Client: Which surface of the target does the binder cover?

Consultant: The target is a BolA family transcriptional regulator from Gammaproteobacteria. The binder, a nanobody, covers a patch of helices and adjoining loops where acidic and polar side chains surround a few hydrophobic ones. Every structure and binding outcome here is computed rather than measured.

Client: These are the sequences, each numbered sequentially, without an antibody numbering scheme.

Target: MNSRIDIIEQILRQELNIHELIIEDEGHLHKGHKPAKEGKMHLRISIVSDDFIDSSPIQRHQIIYSLLAEFLKDELHALSLELKTIEEMGVD

Starting nanobody: QVQLQESGGGLVQAGGSLRLSCAASGSILSRPVRTWYRQAPGKQREWVATMYSNGLTLYASSVEGRFTLSRDNAKNTVYLQMNSLKPEDTAVYYCNLRDRIAEYWGQGTQVTVSS

Co-folded model of the target and the binder:
Amino acid sequence: MNSRIDIIEQILRQELNIHELIIEDEGHLHKGHKPAKEGKMHLRISIVSDDFIDSSPIQRHQIIYSLLAEFLKDELHALSLELKTIEEMGVD
Amino acid sequence: QVQLQESGGGLVQAGGSLRLSCAASGSILSRPVRTWYRQAPGKQREWVATMYSNGLTLYASSVEGRFTLSRDNAKNTVYLQMNSLKPEDTAVYYCNLRDRIAEYWGQGTQVTVSS
Repeated sequence: MNSRIDIIEQILRQELNIHELIIEDEGHLHKGHKPAKEGKMHLRISIVSDDFIDSSPIQRHQIIYSLLAEFLKDELHALSLELKTIEEMGVD
Repeated sequence: QVQLQESGGGLVQAGGSLRLSCAASGSILSRPVRTWYRQAPGKQREWVATMYSNGLTLYASSVEGRFTLSRDNAKNTVYLQMNSLKPEDTAVYYCNLRDRIAEYWGQGTQVTVSS
């Protein structure tokens, strides 16, 4: 199952010229009473790419959601995105 | 090395239609040609539309609903169907490819929309 994140990375890198990519699996963040293995992931994905230069923030999300559509159906419980250009790096 | 060739420009009356083509040839590319820009006299270059490999197409608000991208995979060619043309669409239209190594531009094709 480690390969699911590798597949996601391959999809993203095939479509985007990525300067920086960070994928964090935020599943099982609680140390509660039920450490269940669901099989679905909660991912935070941060991408720096100049392919975003001409895209609005909404359009950037549309790109990623479209690329990962099959994963959103079956493999992802939740997906959080941070999508920036190189010029926008370090700017919040 | 990559070569991009635009074609299909011309003079058209307002309300009319044109279909632009951009064909890519040369070295192996990491992705197909997929983006159009335009530049009107005295203005900065403006993004028009991009098609992603999964079929998602995004448009500038100024052309949305009037322009449609499509692709012929066998010819490695991207088309921009431009309908309901307005005088403000008058510009030189360029296709563009940006990959990890370089950014490539065609020489452009002139579109002139008369009122």

Is the variant with histidine in place of Arg31 better, worse or the same for binding?

Consultant: Better, by prediction. In the binder's CDR1, Arg31 hydrogen-bonds to target Asn17 and forms a salt bridge with Asp51. Histidine instead packs against target Gln14 and hydrogen-bonds to it. Binder Tyr52 gains a hydrogen bond to Asp51, while binder Tyr37 loses one to target Asp54. A compact polar ring seems to suit this spot, and Asp51 still has partners. This variant becomes the baseline.

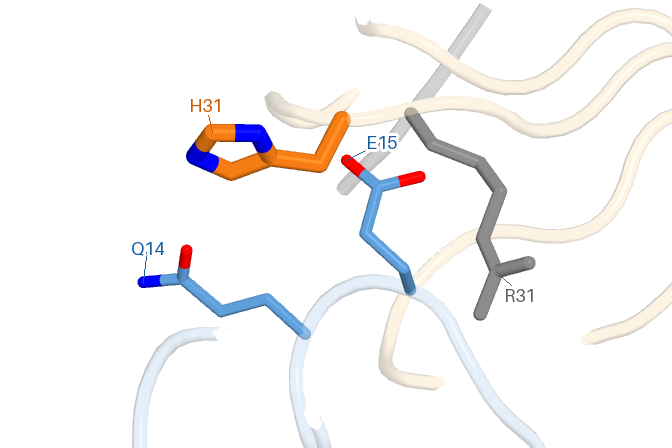
Histidine in place of Arg31 near target Gln14 and Glu15, with the old binder laid onto the new pose, the old side chain gray, the new one orange and target residues blue. The close-ups each come from a single predicted structure, whose polar contacts are dashed; the text counts only contacts that most of the models share.

Client: How would you characterise binding with histidine in place of Leu58?

Consultant: It is predicted to be impaired. Leu58, in CDR2, packs against target Gln59 and Ile63. Histidine keeps the Ile63 contact and hydrogen-bonds to target Ser55, but the binder shifts. Its His31 and Tyr59 lose hydrogen bonds, and its Arg98 loses a salt bridge to Asp51. Leucine's nonpolar shape probably seats the binder better, so it stays.

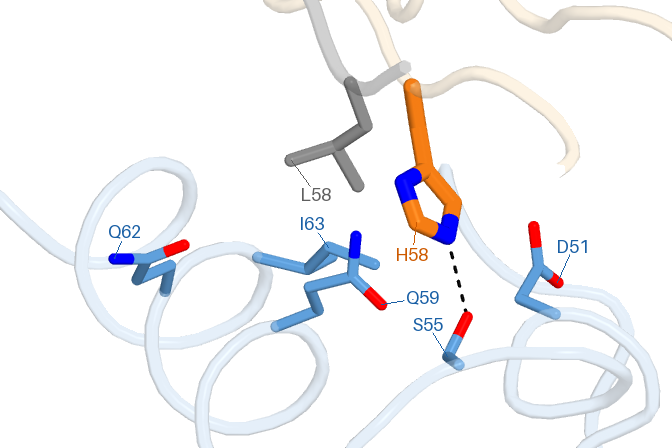
Histidine in place of Leu58, with target Asp51, Ser55, Gln59, Gln62 and Ile63.

Client: I'm curious whether valine in place of Leu56 holds the target more firmly than the baseline does.

Consultant: No, far less firmly in the predictions. Leu56, also in CDR2, rests on target Ile63 and Ser66. With valine, no reliable binding arrangement emerges. Valine is hydrophobic too, but it is shorter and branches nearer the backbone, so it may not reach that helix.

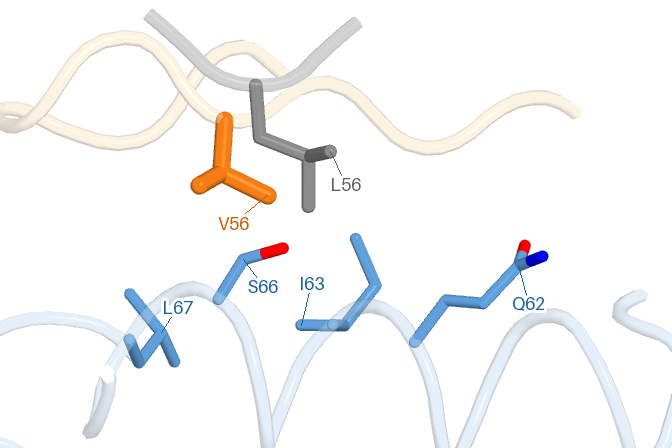
Valine in place of Leu56, with target Gln62, Ile63, Ser66 and Leu67.

Client: Could arginine in place of Tyr52 weaken the interaction?

Consultant: Yes, it is expected to weaken it greatly. This CDR2 tyrosine packs against target Leu16 and Ile63 and hydrogen-bonds to Asp51. Arginine forms a salt bridge with Asp51, bonds to the backbone of target Glu15 and still touches Ile63, but leaves Leu16. The binder moves, and its His31, Ser53 and Arg98 lose hydrogen bonds. Charge pairing apparently cannot replace a ring that serves both hydrophobic and acidic neighbours.

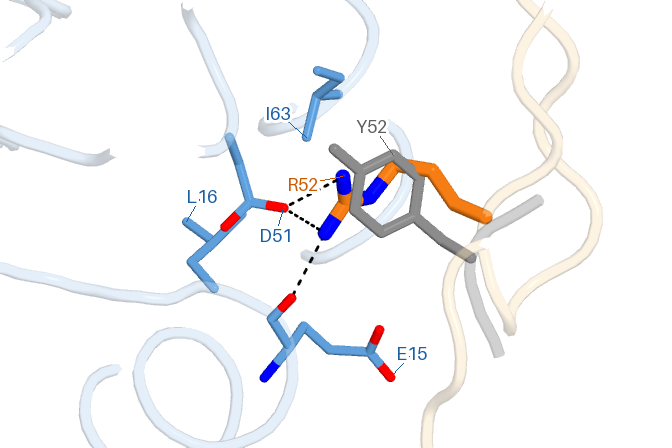
Arginine in place of Tyr52, with target Glu15, Leu16, Asp51 and Ile63.

Client: Is complex formation favoured or disfavoured by threonine in place of Tyr59?

Consultant: Strongly disfavoured, as modelled. Binder Tyr59, in CDR2, hydrogen-bonds to target Gln59 through its backbone, and the threonine variant has no dependable placement on the target. Threonine has the same backbone atoms, so the contact does not explain the result. The ring may support the nanobody's own structure.

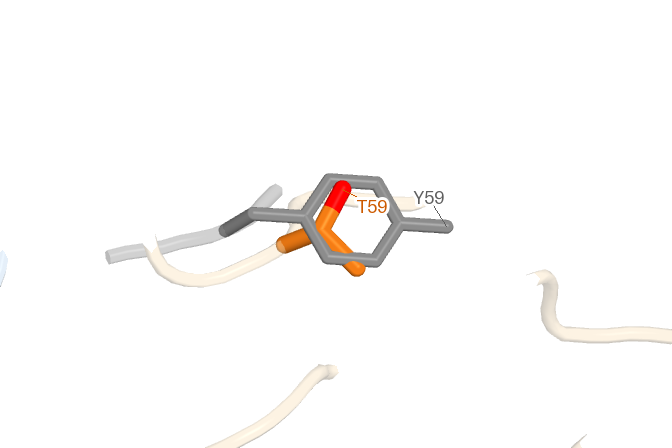
Threonine in place of Tyr59, with no target residue close enough to draw.

Client: Does threonine in place of His31 make binding better, worse or the same?

Consultant: Far worse, the predictions say. His31 both packs against target Gln14 and hydrogen-bonds to it, whereas threonine leaves the binder's placement uncertain. Threonine can form hydrogen bonds, but probably lacks the reach and flat surface to do both jobs.

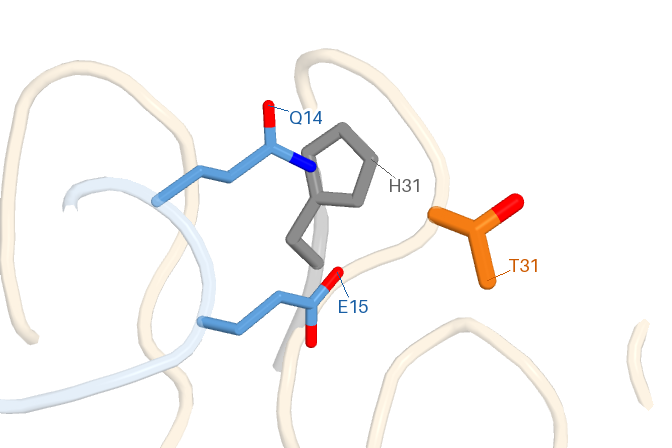
Threonine in place of His31, with target Gln14 and Glu15.

Client: Characterise the outcome of arginine in place of Ser53.

Consultant: Severely impaired binding is predicted. Ser53, in CDR2, hydrogen-bonds to target Glu15 through both its backbone and its hydroxyl. Arginine might seem a natural partner for glutamate, yet it gives no convincing complex. Such a long side chain may not fit where the backbone comes so close to the target.

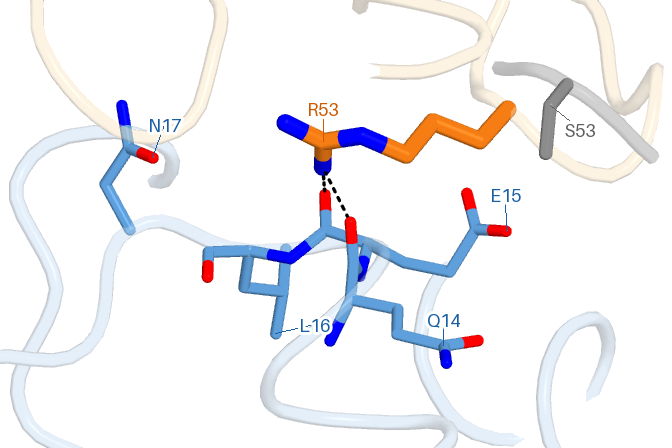
Arginine in place of Ser53, with target Gln14, Glu15, Leu16 and Asn17.

Client: Does glycine in place of Ser53 leave the target more firmly bound?

Consultant: No, about as firmly, by computation. Glycine keeps the backbone bond to target Glu15 but has no hydroxyl to offer. Binder Asn54 adds its own backbone bond to Glu15, while His31 loses its hold on target Gln14. Glycine's flexibility may let the loop compensate. With no clear gain, the baseline keeps serine.

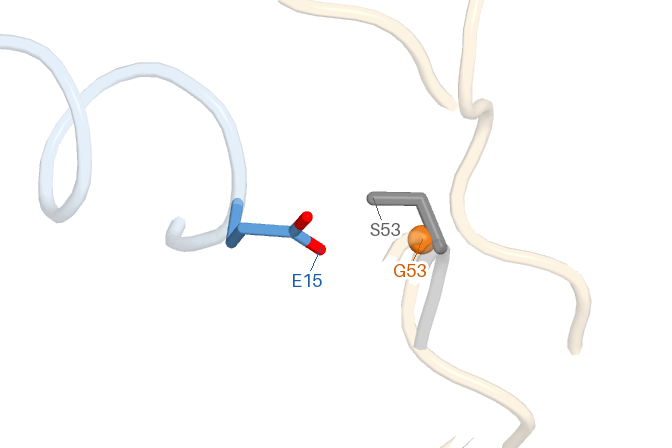
Glycine in place of Ser53, with target Glu15.

Client: Could alanine in place of Val33 weaken the interaction?

Consultant: Yes, the predicted weakening is large. Val33, in CDR1, only grazes target Glu15, yet the alanine variant finds no settled position on the target. So light a contact hardly explains that. Valine's bulk may brace the surrounding binder loops.

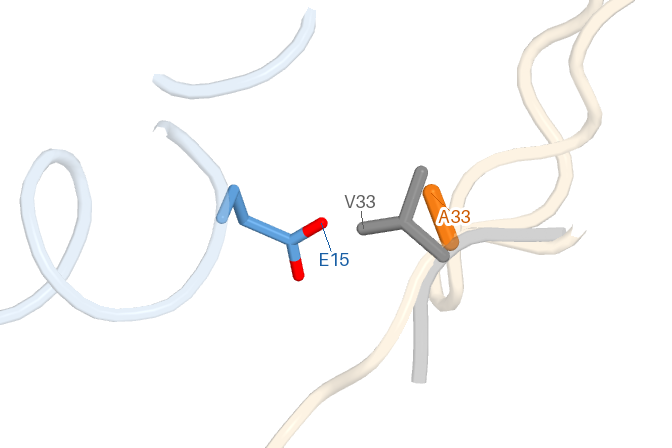
Alanine in place of Val33 near target Glu15, with the variant laid onto the earlier design's pose.

Client: Does tyrosine in place of Leu56 favour or disfavour the complex?

Consultant: It disfavours it in the predictions. Tyrosine keeps leucine's packing on target Ile63 and Ser66, and adds packing and a hydrogen bond with Gln62. However, binder Tyr59 loses its backbone bond to target Gln59. The larger ring may nudge that stretch of the binder away. Given the valine result, leucine seems to have the size this position prefers.

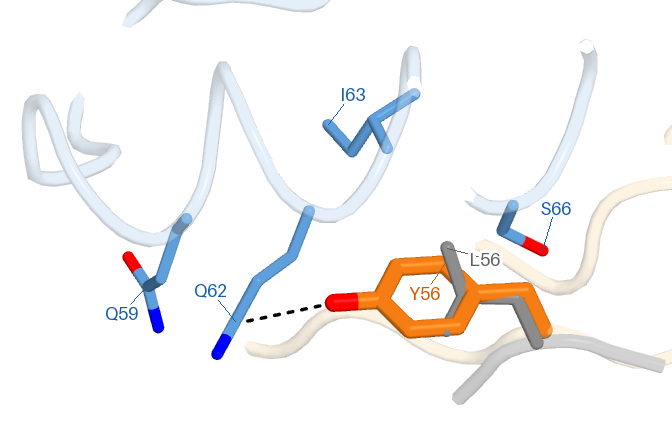
Tyrosine in place of Leu56, with target Gln59, Gln62, Ile63 and Ser66.

Client: Is threonine in place of Ser53 better, worse or the same as the baseline?

Consultant: Far worse, as computed. Threonine has a hydroxyl that could in principle copy serine's bond to target Glu15, but no trustworthy complex results. Its extra methyl group may crowd the site or strain the loop.

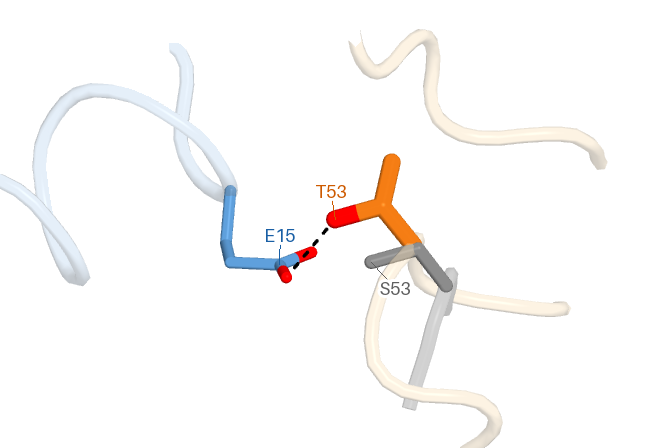
Threonine in place of Ser53, with target Glu15.

Client: How would you describe binding with arginine in place of Tyr59?

Consultant: Heavily impaired, by prediction. As with threonine here, the binder has no reliable placement, although tyrosine's bond to target Gln59 uses only the backbone. Neither a short polar side chain nor a long charged one substitutes, which is consistent with a structural role for the ring.

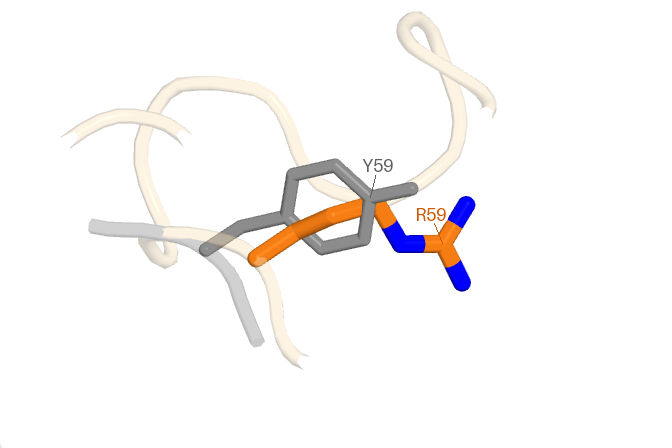
Arginine in place of Tyr59, with no target residue close enough to draw.

Client: I wonder whether glycine in place of Asn54 gives a firmer hold on the target.

Consultant: No, the expected hold is much looser. Binder Asn54, in CDR2, hydrogen-bonds to target Ser66. Glycine removes the side-chain amide, and the modelled complex becomes uncertain. Losing that polar anchor, perhaps along with some loop rigidity, is a plausible cause.

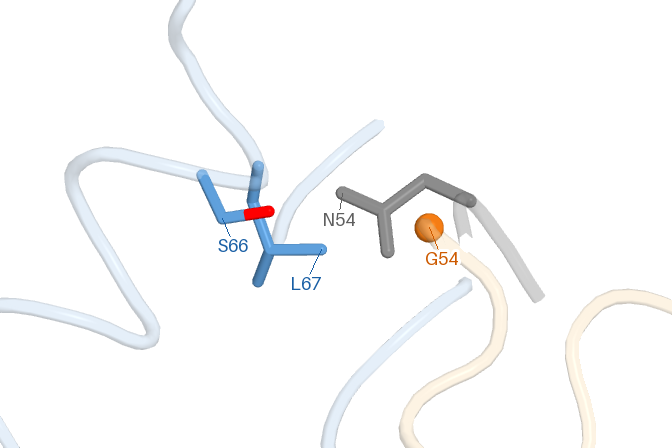
Glycine in place of Asn54, with target Ser66 and Leu67.

Client: Could valine in place of Pro32 weaken the interaction?

Consultant: Unlikely; it is predicted to strengthen it. Neither residue at this CDR1 position touches the target consistently, so direct contacts do not explain the gain. Removing proline's backbone constraint may help the neighbouring His31 and Val33 settle. This variant, carrying His31 and Val32, becomes the baseline.

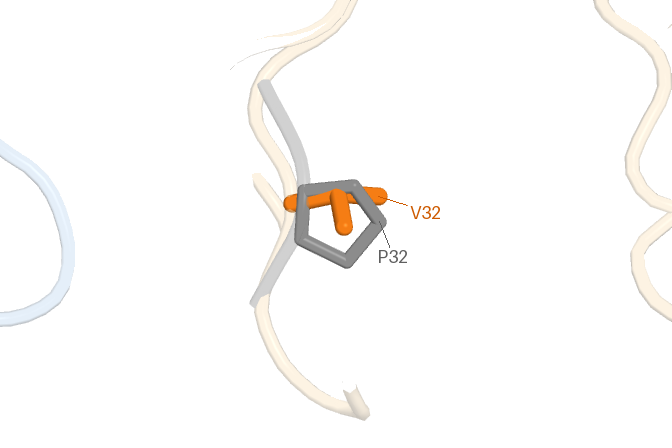
Valine in place of Pro32, with no target residue close enough to draw.

Client: Is complex formation favoured or disfavoured by histidine in place of Ser53?

Consultant: Strongly disfavoured, in the predictions. The backbone bond to target Glu15 survives, but the hydroxyl's bond goes, and binder His31 loses its hydrogen bond to target Gln14. Glycine shows similar losses without the penalty, so the ring's bulk may be part of the problem.

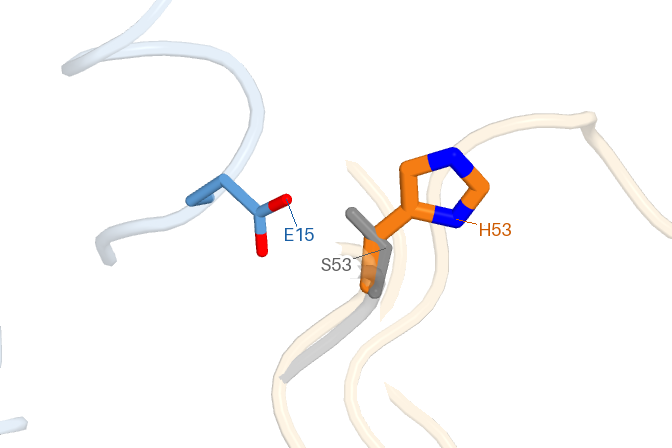
Histidine in place of Ser53, with target Glu15.

Client: Is tyrosine in place of Asn54 better, worse or the same for binding?

Consultant: Worse, as modelled. Asparagine hydrogen-bonds to both the side chain and the backbone of target Ser66. Tyrosine keeps a bond to Ser66, adds one to the backbone of Ile63, and packs against Glu15, Ser66 and Leu67. Meanwhile binder Val33 loses its packing on Glu15, and Tyr52 trades packing on target Leu16 for packing on Asp51. The ring seems to win its contacts at its neighbours' expense.

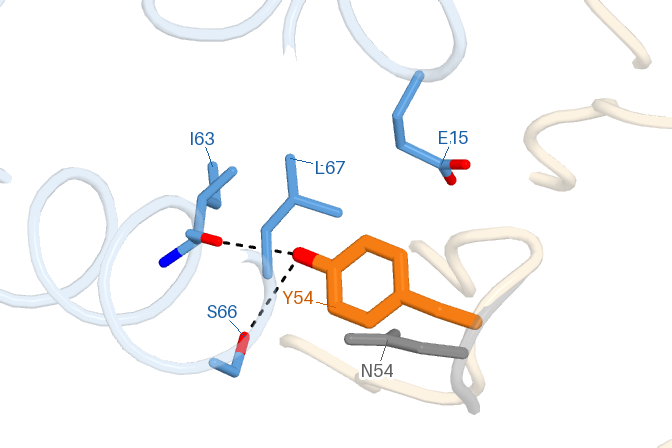
Tyrosine in place of Asn54, with target Glu15, Ile63, Ser66 and Leu67.

Client: Characterise the outcome of alanine in place of Ser53.

Consultant: Greatly impaired binding is predicted. Alanine keeps only the backbone bond to target Glu15. Binder Tyr52 gains packing on Asp51, but Val33 comes off Glu15 and Asn54 loses its bond to the backbone of target Ser66. Small size alone is apparently not enough: alanine has neither serine's hydroxyl nor the flexibility that may let glycine compensate.

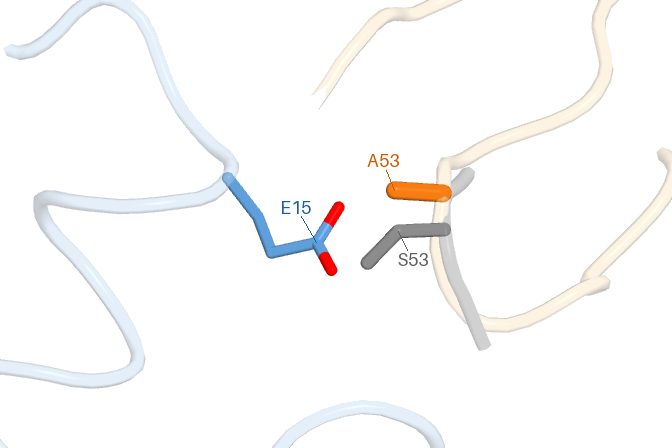
Alanine in place of Ser53, with target Glu15.

Client: Which design comes out best overall?

Consultant: The one with histidine in place of Arg31 and valine in place of Pro32. It is predicted to bind far better than the starting nanobody, with moderate confidence in the modelled interface.

Its sequence is: QVQLQESGGGLVQAGGSLRLSCAASGSILSHVVRTWYRQAPGKQREWVATMYSNGLTLYASSVEGRFTLSRDNAKNTVYLQMNSLKPEDTAVYYCNLRDRIAEYWGQGTQVTVSS

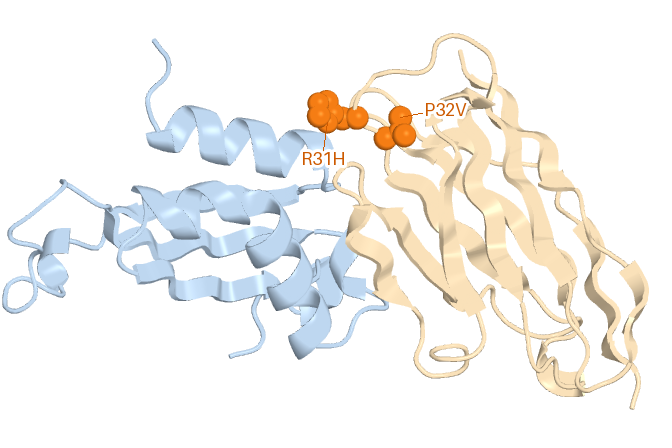
The whole final complex, with the target pale blue, the binder pale orange and the side chains that differ from the start as orange spheres.

Client: What does this target want from a binder?

Consultant: The predictions favour a closely fitted CDR2. On the binder, that means tyrosine at 52 to cover target Leu16 and Ile63 while bonding to Asp51, and leucines at 56 and 58 against the helix bearing Ile63. It also means serine at 53 for target Glu15, with glycine the only tolerated substitute among those tried, and asparagine at 54 for target Ser66.

In CDR1 they favour histidine at 31 against target Gln14, and valines at 32 and 33. Val33 and the binder's Tyr59 seem to matter beyond their modest contacts. Framework Trp47 packs on target Asp54 and CDR3 Arg98 pairs with Asp51, though neither is tested by replacement.

The predictions argue against bulk or branching at binder position 53, against trimming 33, 54 or 56, and against putting arginine at 52 or 53 simply because an acid lies nearby. They also disfavour rings at 54, 56 and 58, where new contacts come at the cost of existing ones.